Side chain changes in a nanobody against a DUF2442 protein

The site considered here, on a bacterial DUF2442 domain-containing protein, posed a problem of mixed chemistry. Its strands and loops placed hydrophobic side chains among charges and backbone polar groups, so a binder had to cover greasy surface without stranding the polar atoms beside it. All structures and outcomes came from computer prediction, and nothing was measured in a laboratory.

The target sequence: MNISDVRPGESAINVFFSEDTLSVDLNDGRTITVPLAWFPRLLHATPGQRENWKICGGGFGIHWPDIDEDLSTAGLLRGAPAPKALSNVA

The starting nanobody: EVQLVESGGGLVQAGGSLRLSCAASGFTVGSNHMGWYRQAPGKQRVVVASIYKDGQPIYPDSVKGRFTISRDNAKNTVYLQMNSLKPEDTAVYYCAKLRDSPDSKIHWGQGTQVTVSS

Folding the sequences together gives this model.
């Protein structure tokens, strides 16, 4: 993940879930919503594990310590589906 | 039933400091993601600080190092300490309870005016 490639308005403010979606609010007012099925560790996590996220990387990363998952706002904005690159290391 | 009441705004000279308070009712501050937003005349309302359930604070670069969000769970209150204030910080400041699901909305307070004179 290259933080120098992201724009200032693309940092994450908030993360929330539905039954089958992950949503991220950005500081420029956009909301990105993607299928949970793209992220098997999140799909199979408990509600408590999903809720225990932390904003990292200056706002450009989201980390779930309970399931060792990391997502980037850049990756979410590019719309990468079921990605091997996002499931563990890239 | 969710209510957010901001206070502590006012007029301050550039370089000065101000502490805003947000008294919450109808929900528990420590169990929710909370934020401070501001809106200058003719501009969009933008986030200036967030504090999450786990206590993590996040700031945009424009205020980082100058503003500090905190909370007192016993008083059900969120604070914004604003230091090194600049005229461009002049705005109405809003306390917010952030969304917890796609079908919920941000809950806003009535706002408190902050005016920074040169």
């Amino acid at each position: 993940m290259n933080i120098s490639d992201v724009r200032p308005g693309e940092s994450a403010i908030n993360v929330f879930f539905s039954e089958d979606t992950l949503s991220v609010d950005l500081n420029d007012g956009r909301t990105i919503t993607v299928p949970l099925a793209w992220f098997p560790r999140l799909l199979h996590a408990t509600p408590g594990q999903r809720e225990n996220w932390k904003i990292c990387g200056g706002g450009f990363g989201i980390h779930w310590p309970d399931i060792d998952e990391d997502l980037s706002t850049a990756g979410l904005l590019r719309g990468a589906p079921a990605p091997k690159a996002l499931s563990n290391v890239a | 039933e969710v209510q957010l009441v901001e206070s502590g705004g006012g007029l301050v000279q550039a370089g000065g400091s101000l502490r805003l308070s947000c008294a919450a009712s109808g929900f528990t501050v420590g169990s929710n993601h909370m934020g401070w937003y501001r809106q200058a005349p003719g501009k969009q309302r933008v986030v200036v600080a967030s504090i999450y359930k786990d206590g993590q604070p996040i700031y945009p670069d424009s205020v980082k190092g100058r503003f500090t969000i905190s909370r007192d769970n016993a008083k059900n209150t969120v604070y914004l300490q604003m230091n090194s204030l600049k005229p461009e910080d002049t705005a109405v400041y809003y306390c917010a309870k952030l969304r917890d699901s796609p079908d919920s909305k941000i809950h806003w307070g009535q706002g408190t005016q902050v005016t920074v004179s040169s």

The nanobody met the site mainly through its binding loops, CDR1, CDR2 and CDR3. Each step was compared with the current lead, the best design up to that point, and its mutations were carried forward only if they improved on it.

The first step changed CDR3 Leu98 to Val and Asp100 to Phe. The leucine had rested against target Asn14, while the aspartate grazed target Phe16. The result was a large predicted loss, with no reliable placement of the nanobody. A shorter side chain at 98 or a bulky ring at 100 could have been responsible.

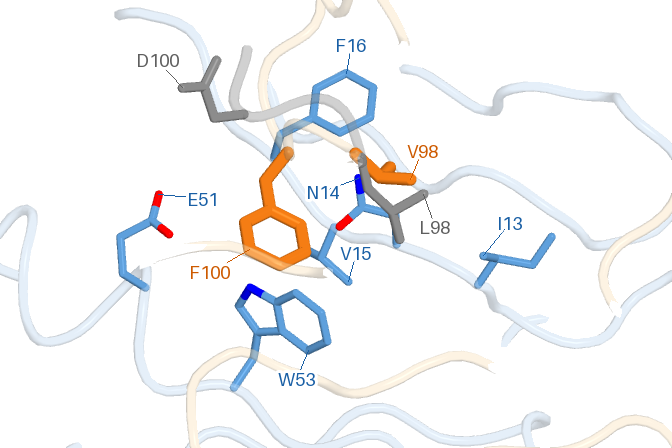
Leu98 to Val and Asp100 to Phe overlaid on the earlier pose, with old side chains gray, new ones orange and target residues, including Asn14 and Phe16, blue. Throughout, dashed lines are the polar contacts of just the one model drawn; some don't hold up in repeat predictions, and the text doesn't count them.

The next step combined Asp54 to Asn in CDR2 with Leu98 to Tyr and Asp100 to Ser. Asp54 had formed a salt bridge with target Lys54, and the other two lay by target Asn14 and Phe16. This was a better predicted binder and became the current lead. Tyr98 reached target Ile13 as well as Asn14, whereas Asn54 and Ser100 made only glancing contact. The ring's wider coverage plausibly outweighed the lost salt bridge, though no mutation could be credited alone.

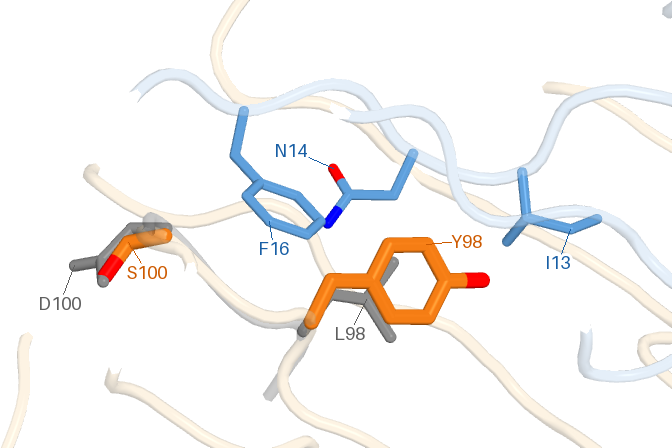
Leu98 to Tyr and Asp100 to Ser beside target Ile13, Asn14 and Phe16.

Arg99 to Ser came with Ser101 to Gly, both in CDR3. Arg99 had formed a salt bridge with target Asp25, hydrogen-bonded to Thr31, lain against Phe16 and bonded through its backbone to Asn14. Ser101 had skimmed target Phe16 and Phe17. The pair was expected to reduce affinity sharply. No dependable complex emerged, probably because serine lacks arginine's reach and charge, although glycine may also have loosened the loop.

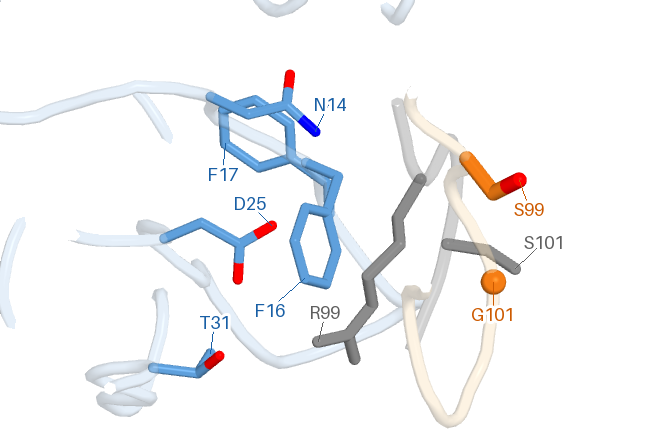
Arg99 to Ser and Ser101 to Gly, overlaid on the earlier pose near target Phe16, Asp25 and Thr31.

The same residues, both beside target Phe16, were then changed differently: Arg99 to Leu and Ser101 to Ile. The predicted loss was again large, and the binding position uncertain. Hydrophobic bulk apparently could not replace the bonds to target Asp25 and Thr31.

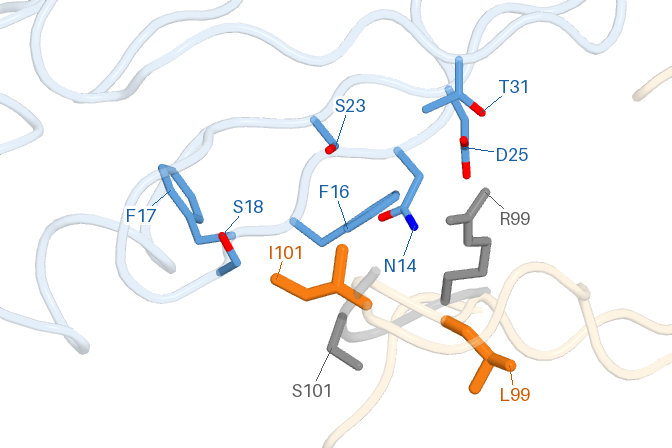
Arg99 to Leu and Ser101 to Ile, overlaid on the earlier pose near target Phe16, Phe17 and Asp25.

In CDR2, Ile58 to Leu altered a residue that leaned on target Ile55. It was expected to enhance affinity and was kept. Leucine touched the same partner, so the contacts did not explain the gain, though its different branching may have fitted this design more comfortably.

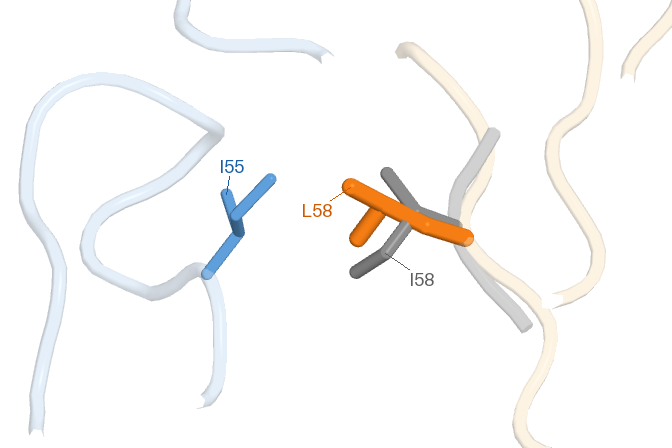
Ile58 to Leu beside target Ile55.

Next came His33 to Phe in CDR1, with Tyr52 to Asn and Gln56 to Asn in CDR2. His33 had pressed against target Trp53, Tyr52 had covered target Trp53 and Ile55 while hydrogen-bonding to the Ile13 backbone, and Gln56 had brushed target Lys54. The variant was a far poorer predicted binder and could not be placed reliably. Losing the tyrosine's ring and hydroxyl was a likely cause, but was not tested separately.

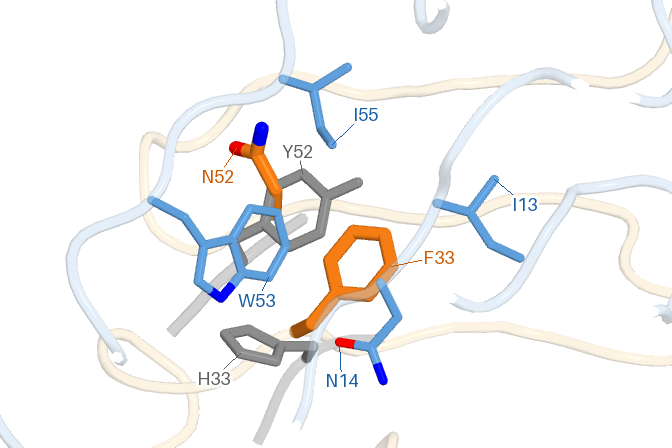
His33 to Phe and Tyr52 to Asn near target Ile13, Trp53 and Ile55.

Arg99 to Gln changed only the residue paired with target Asp25 and Thr31. It was expected to hurt greatly, and gave no convincing complex. Glutamine can hydrogen-bond but is shorter and neutral, suggesting that polarity alone was insufficient here.

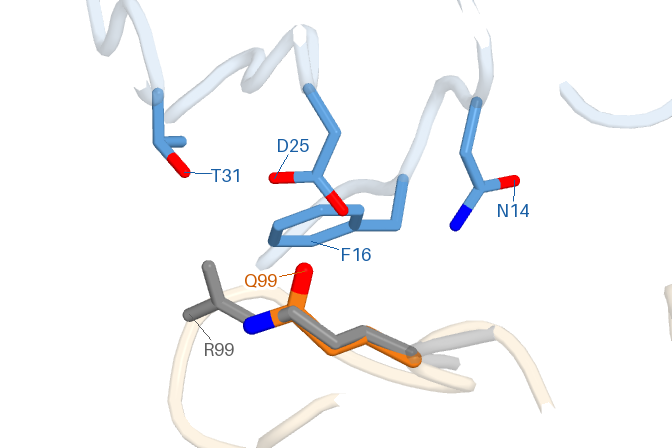
Arg99 to Gln, overlaid on the earlier pose near target Phe16, Asp25 and Thr31.

Another step joined Lys53 to Ser in CDR2, Leu58 to Asp and Tyr98 to Leu. Lys53 had formed a salt bridge with target Glu51, Leu58 had met target Ile55, and Tyr98 had covered target Ile13 and Asn14. A large predicted loss followed. Ser53 scarcely reached Glu51, Asp58 only grazed target Lys54 and Ile55, and Leu98 retained just Asn14. Both the missing charge pair and the thinner hydrophobic cover may have contributed.

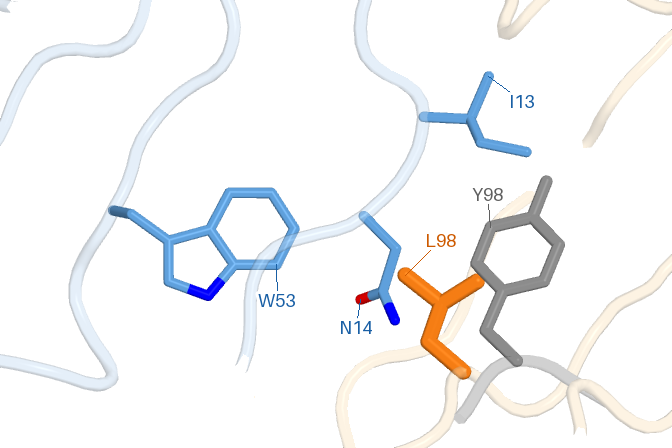
Tyr98 to Leu near target Ile13, Asn14 and Trp53.

Ser50 to Met enlarged a CDR2 residue that lightly touched target Ile13. This was expected to reduce affinity greatly, and the nanobody's position became uncertain. There was probably too little room for methionine's long side chain.

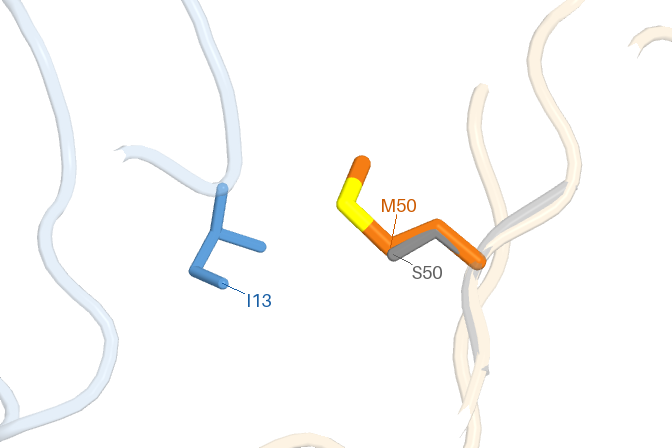
Ser50 to Met, overlaid on the earlier pose beside target Ile13.

Gly30 to Ser, Leu58 to Phe and Tyr98 to Leu were tried together. Gly30, in CDR1, had no lasting contact, while Leu58 lay on target Ile55 and Tyr98 on target Ile13 and Asn14. The variant was a poorer predicted binder. Phe58 spread over target Ile55, Gly58 and Gly59, and binder Gln56 settled against target Lys54, but Leu98 fell short of Ile13 and Ser30 stayed unengaged. The added contacts may not have offset the loss of tyrosine.

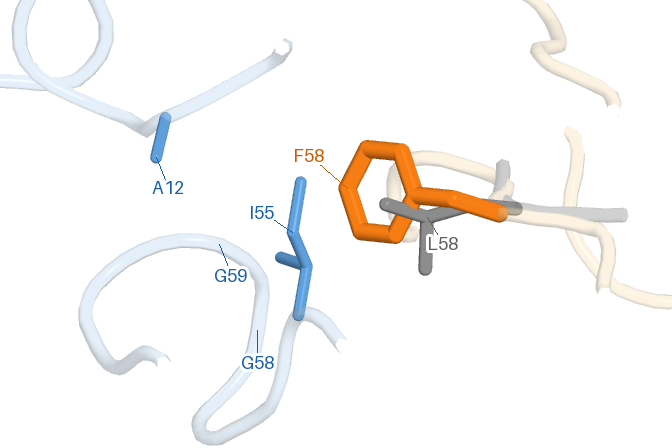
Leu58 to Phe near target Ile55, Gly58 and Gly59.

Pro57 to Thr changed a CDR2 residue with no persistent target contact. It brought a predicted gain and entered the current lead. Threonine also stayed clear of the target, although framework Gln44 gained a hydrogen bond to the backbone of target Asp28. Any benefit was presumably indirect, perhaps from releasing proline's constraint on the backbone.

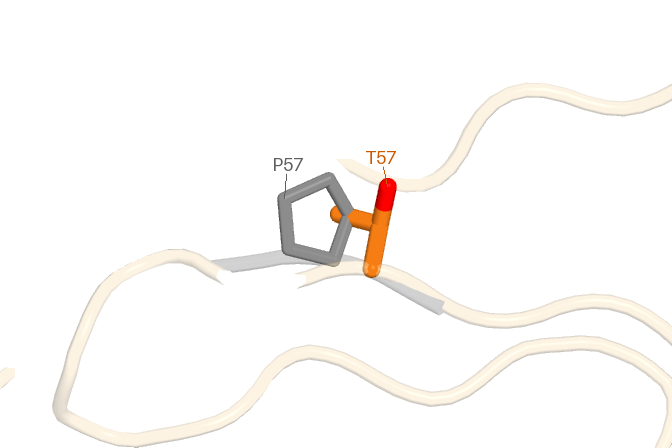
Pro57 to Thr, with no target residue close enough to show.

Gln56 to Tyr was paired with Arg99 to His. In the current lead, Gln56 hydrogen-bonded to the backbone of target Ile55, and Arg99 held its salt bridge to target Asp25. The predicted loss was large. His99 hydrogen-bonded to Asp25 but lacked the salt bridge and the bond to target Thr31, while Tyr56 hardly met Ile55. Binder Tyr52 also slipped off target Ile13 and Ile55, and a new backbone bond from framework Val47 to target Asn27 apparently did not compensate.

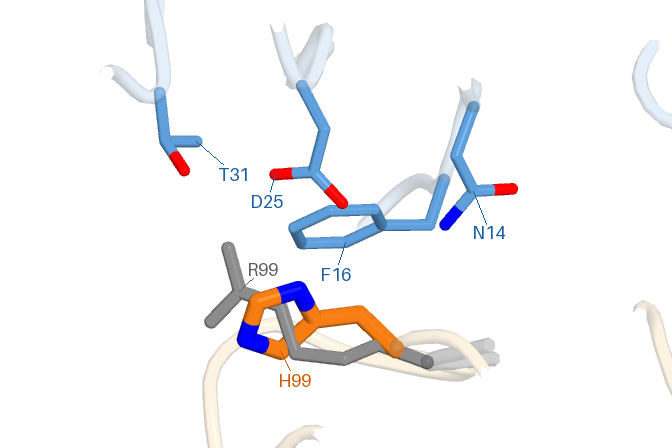
Arg99 to His near target Phe16, Asp25 and Thr31.

His33 to Asn and Leu58 to Tyr followed. His33 had lain against target Trp53 and hydrogen-bonded to Glu51, and Leu58 had covered target Ile55. The pair was expected to hurt substantially. Asn33 bonded to target Asn14 instead, Tyr58 made only faint contacts, and the Gln44 bond disappeared. Binder Asn54 and Gln56 gained contacts, but poorer packing over Trp53 and Ile55 probably mattered more.

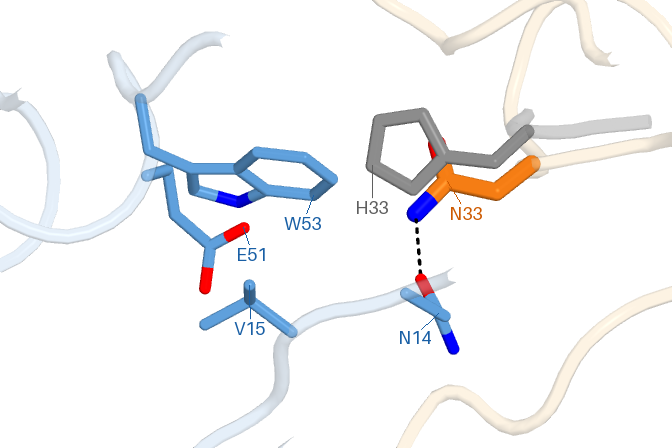
His33 to Asn near target Asn14, Glu51 and Trp53.

Arg99 to Leu was then made alone, replacing the partner of target Phe16, Asp25 and Thr31. It gave a far poorer predicted binder with no settled position on the target. Leucine's side chain can form neither a salt bridge nor a hydrogen bond, which probably accounted for the loss.

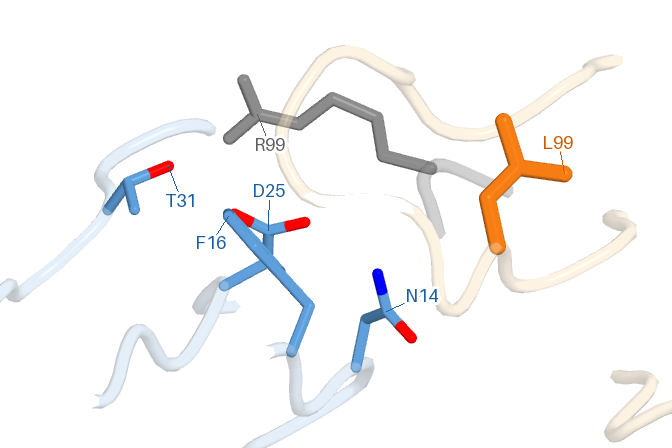
Arg99 to Leu near target Phe16, Asp25 and Thr31.

Leu58 to Ile was combined with Ser100 to Arg. The leucine had rested on target Ile55, and the serine had skimmed target Phe16. This step was expected to enhance affinity, and both mutations were kept. Ile58 still met Ile55, now joined by binder Gln56. Arg100 took over the salt bridge to target Glu51 from binder Lys53, and the Gln44 bond was lost. Since leucine had earlier outranked isoleucine, arginine seemed the likelier contributor, though it was not isolated here.

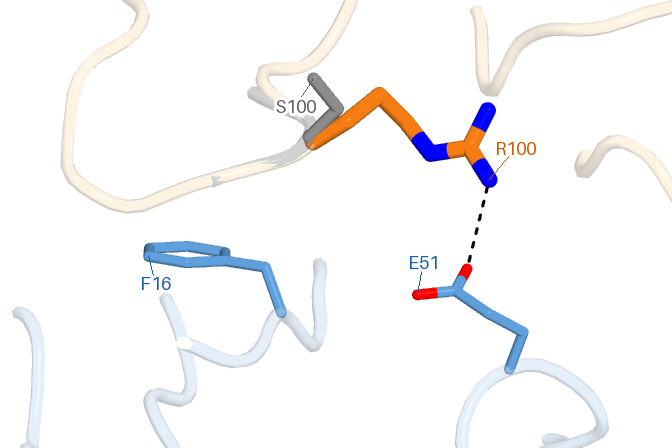
Ser100 to Arg near target Phe16 and Glu51.

Arg100 to Ile changed the residue now paired with target Glu51. A large predicted loss resulted. The nanobody shifted, the Ile100 backbone bonded to target Trp38, and binder Gln56 and Pro102 lost their packing against target Ile55 and Phe17, respectively. The salt bridge had probably helped hold the nanobody in position.

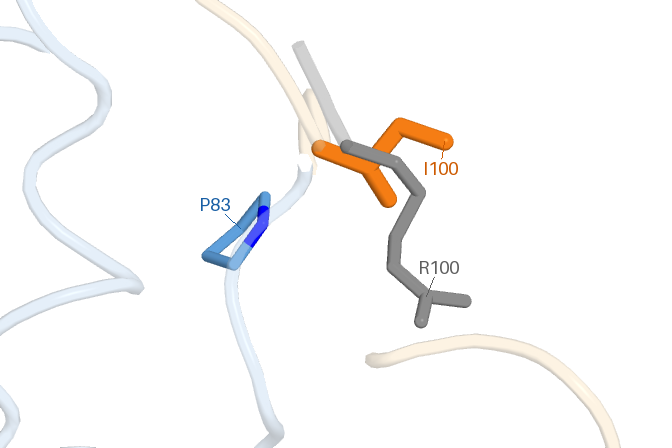
Arg100 to Ile near target Pro83, with the old binder overlaid on the new pose.

Gly30 to Ser, Gln56 to Asn and Tyr98 to Leu came together. Gly30 had been unengaged, Gln56 had lain against target Ile55 and bonded to its backbone, and Tyr98 had covered target Ile13 and Asn14. The step was expected to reduce affinity greatly. Ser30 found no partner, Asn56 only brushed Ile55, and Leu98 kept just Asn14. Shorter reach at 56, 98 or both was the likely cause.

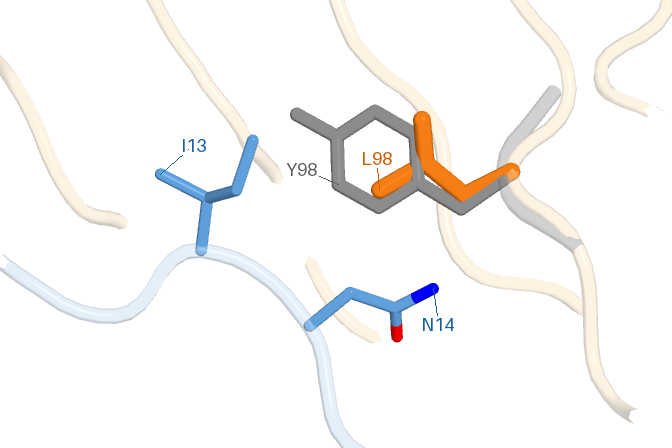
Tyr98 to Leu beside target Ile13 and Asn14.

Tyr98 to Pro replaced the ring lying over target Ile13 and Asn14. It was expected to hurt severely. Proline met only Asn14, and binder Pro102 came away from target Phe17. The smaller side chain probably left Ile13 less covered, and its rigid backbone may have distorted CDR3.

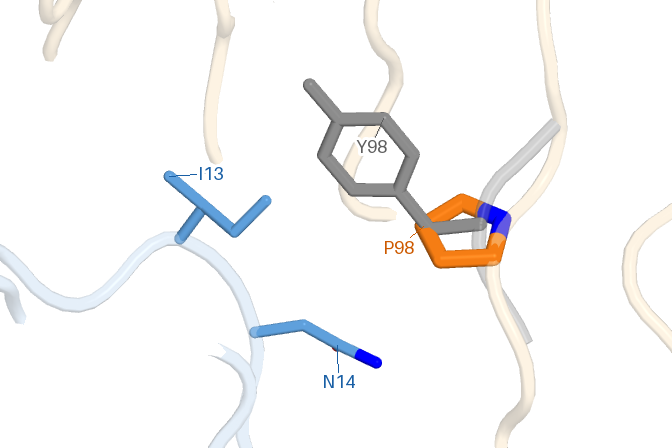
Tyr98 to Pro beside target Ile13 and Asn14.

The best design overall carried Asp54 to Asn, Pro57 to Thr, Leu98 to Tyr and Asp100 to Arg. It was a far better predicted binder than the start, with a confidently modelled interface.

Its sequence: EVQLVESGGGLVQAGGSLRLSCAASGFTVGSNHMGWYRQAPGKQRVVVASIYKNGQTIYPDSVKGRFTISRDNAKNTVYLQMNSLKPEDTAVYYCAKYRRSPDSKIHWGQGTQVTVSS

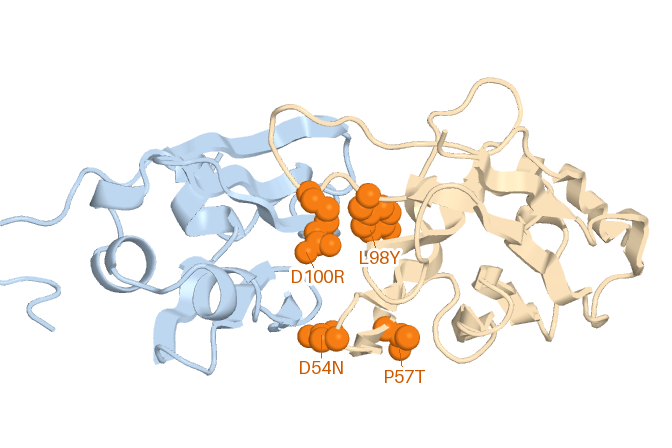
The final complex, with the target pale blue, the binder pale orange and the side chains that differ from the start as orange spheres.

The predictions favored long, positive side chains in CDR3: Arg99 for target Asp25 and Thr31, and Arg100 for target Glu51. They also favored rings, with Tyr98 over target Ile13 and Asn14, and His33 and Tyr52 against target Trp53, although those two were never changed alone. Target Ile55 appeared best served by leucine or isoleucine at binder position 58, with Gln56 reaching its backbone, and threonine was preferred to proline at 57. The predictions argued against replacing Arg99, shrinking Tyr98, putting a hydrophobic side chain at 100 or adding bulk at Ser50.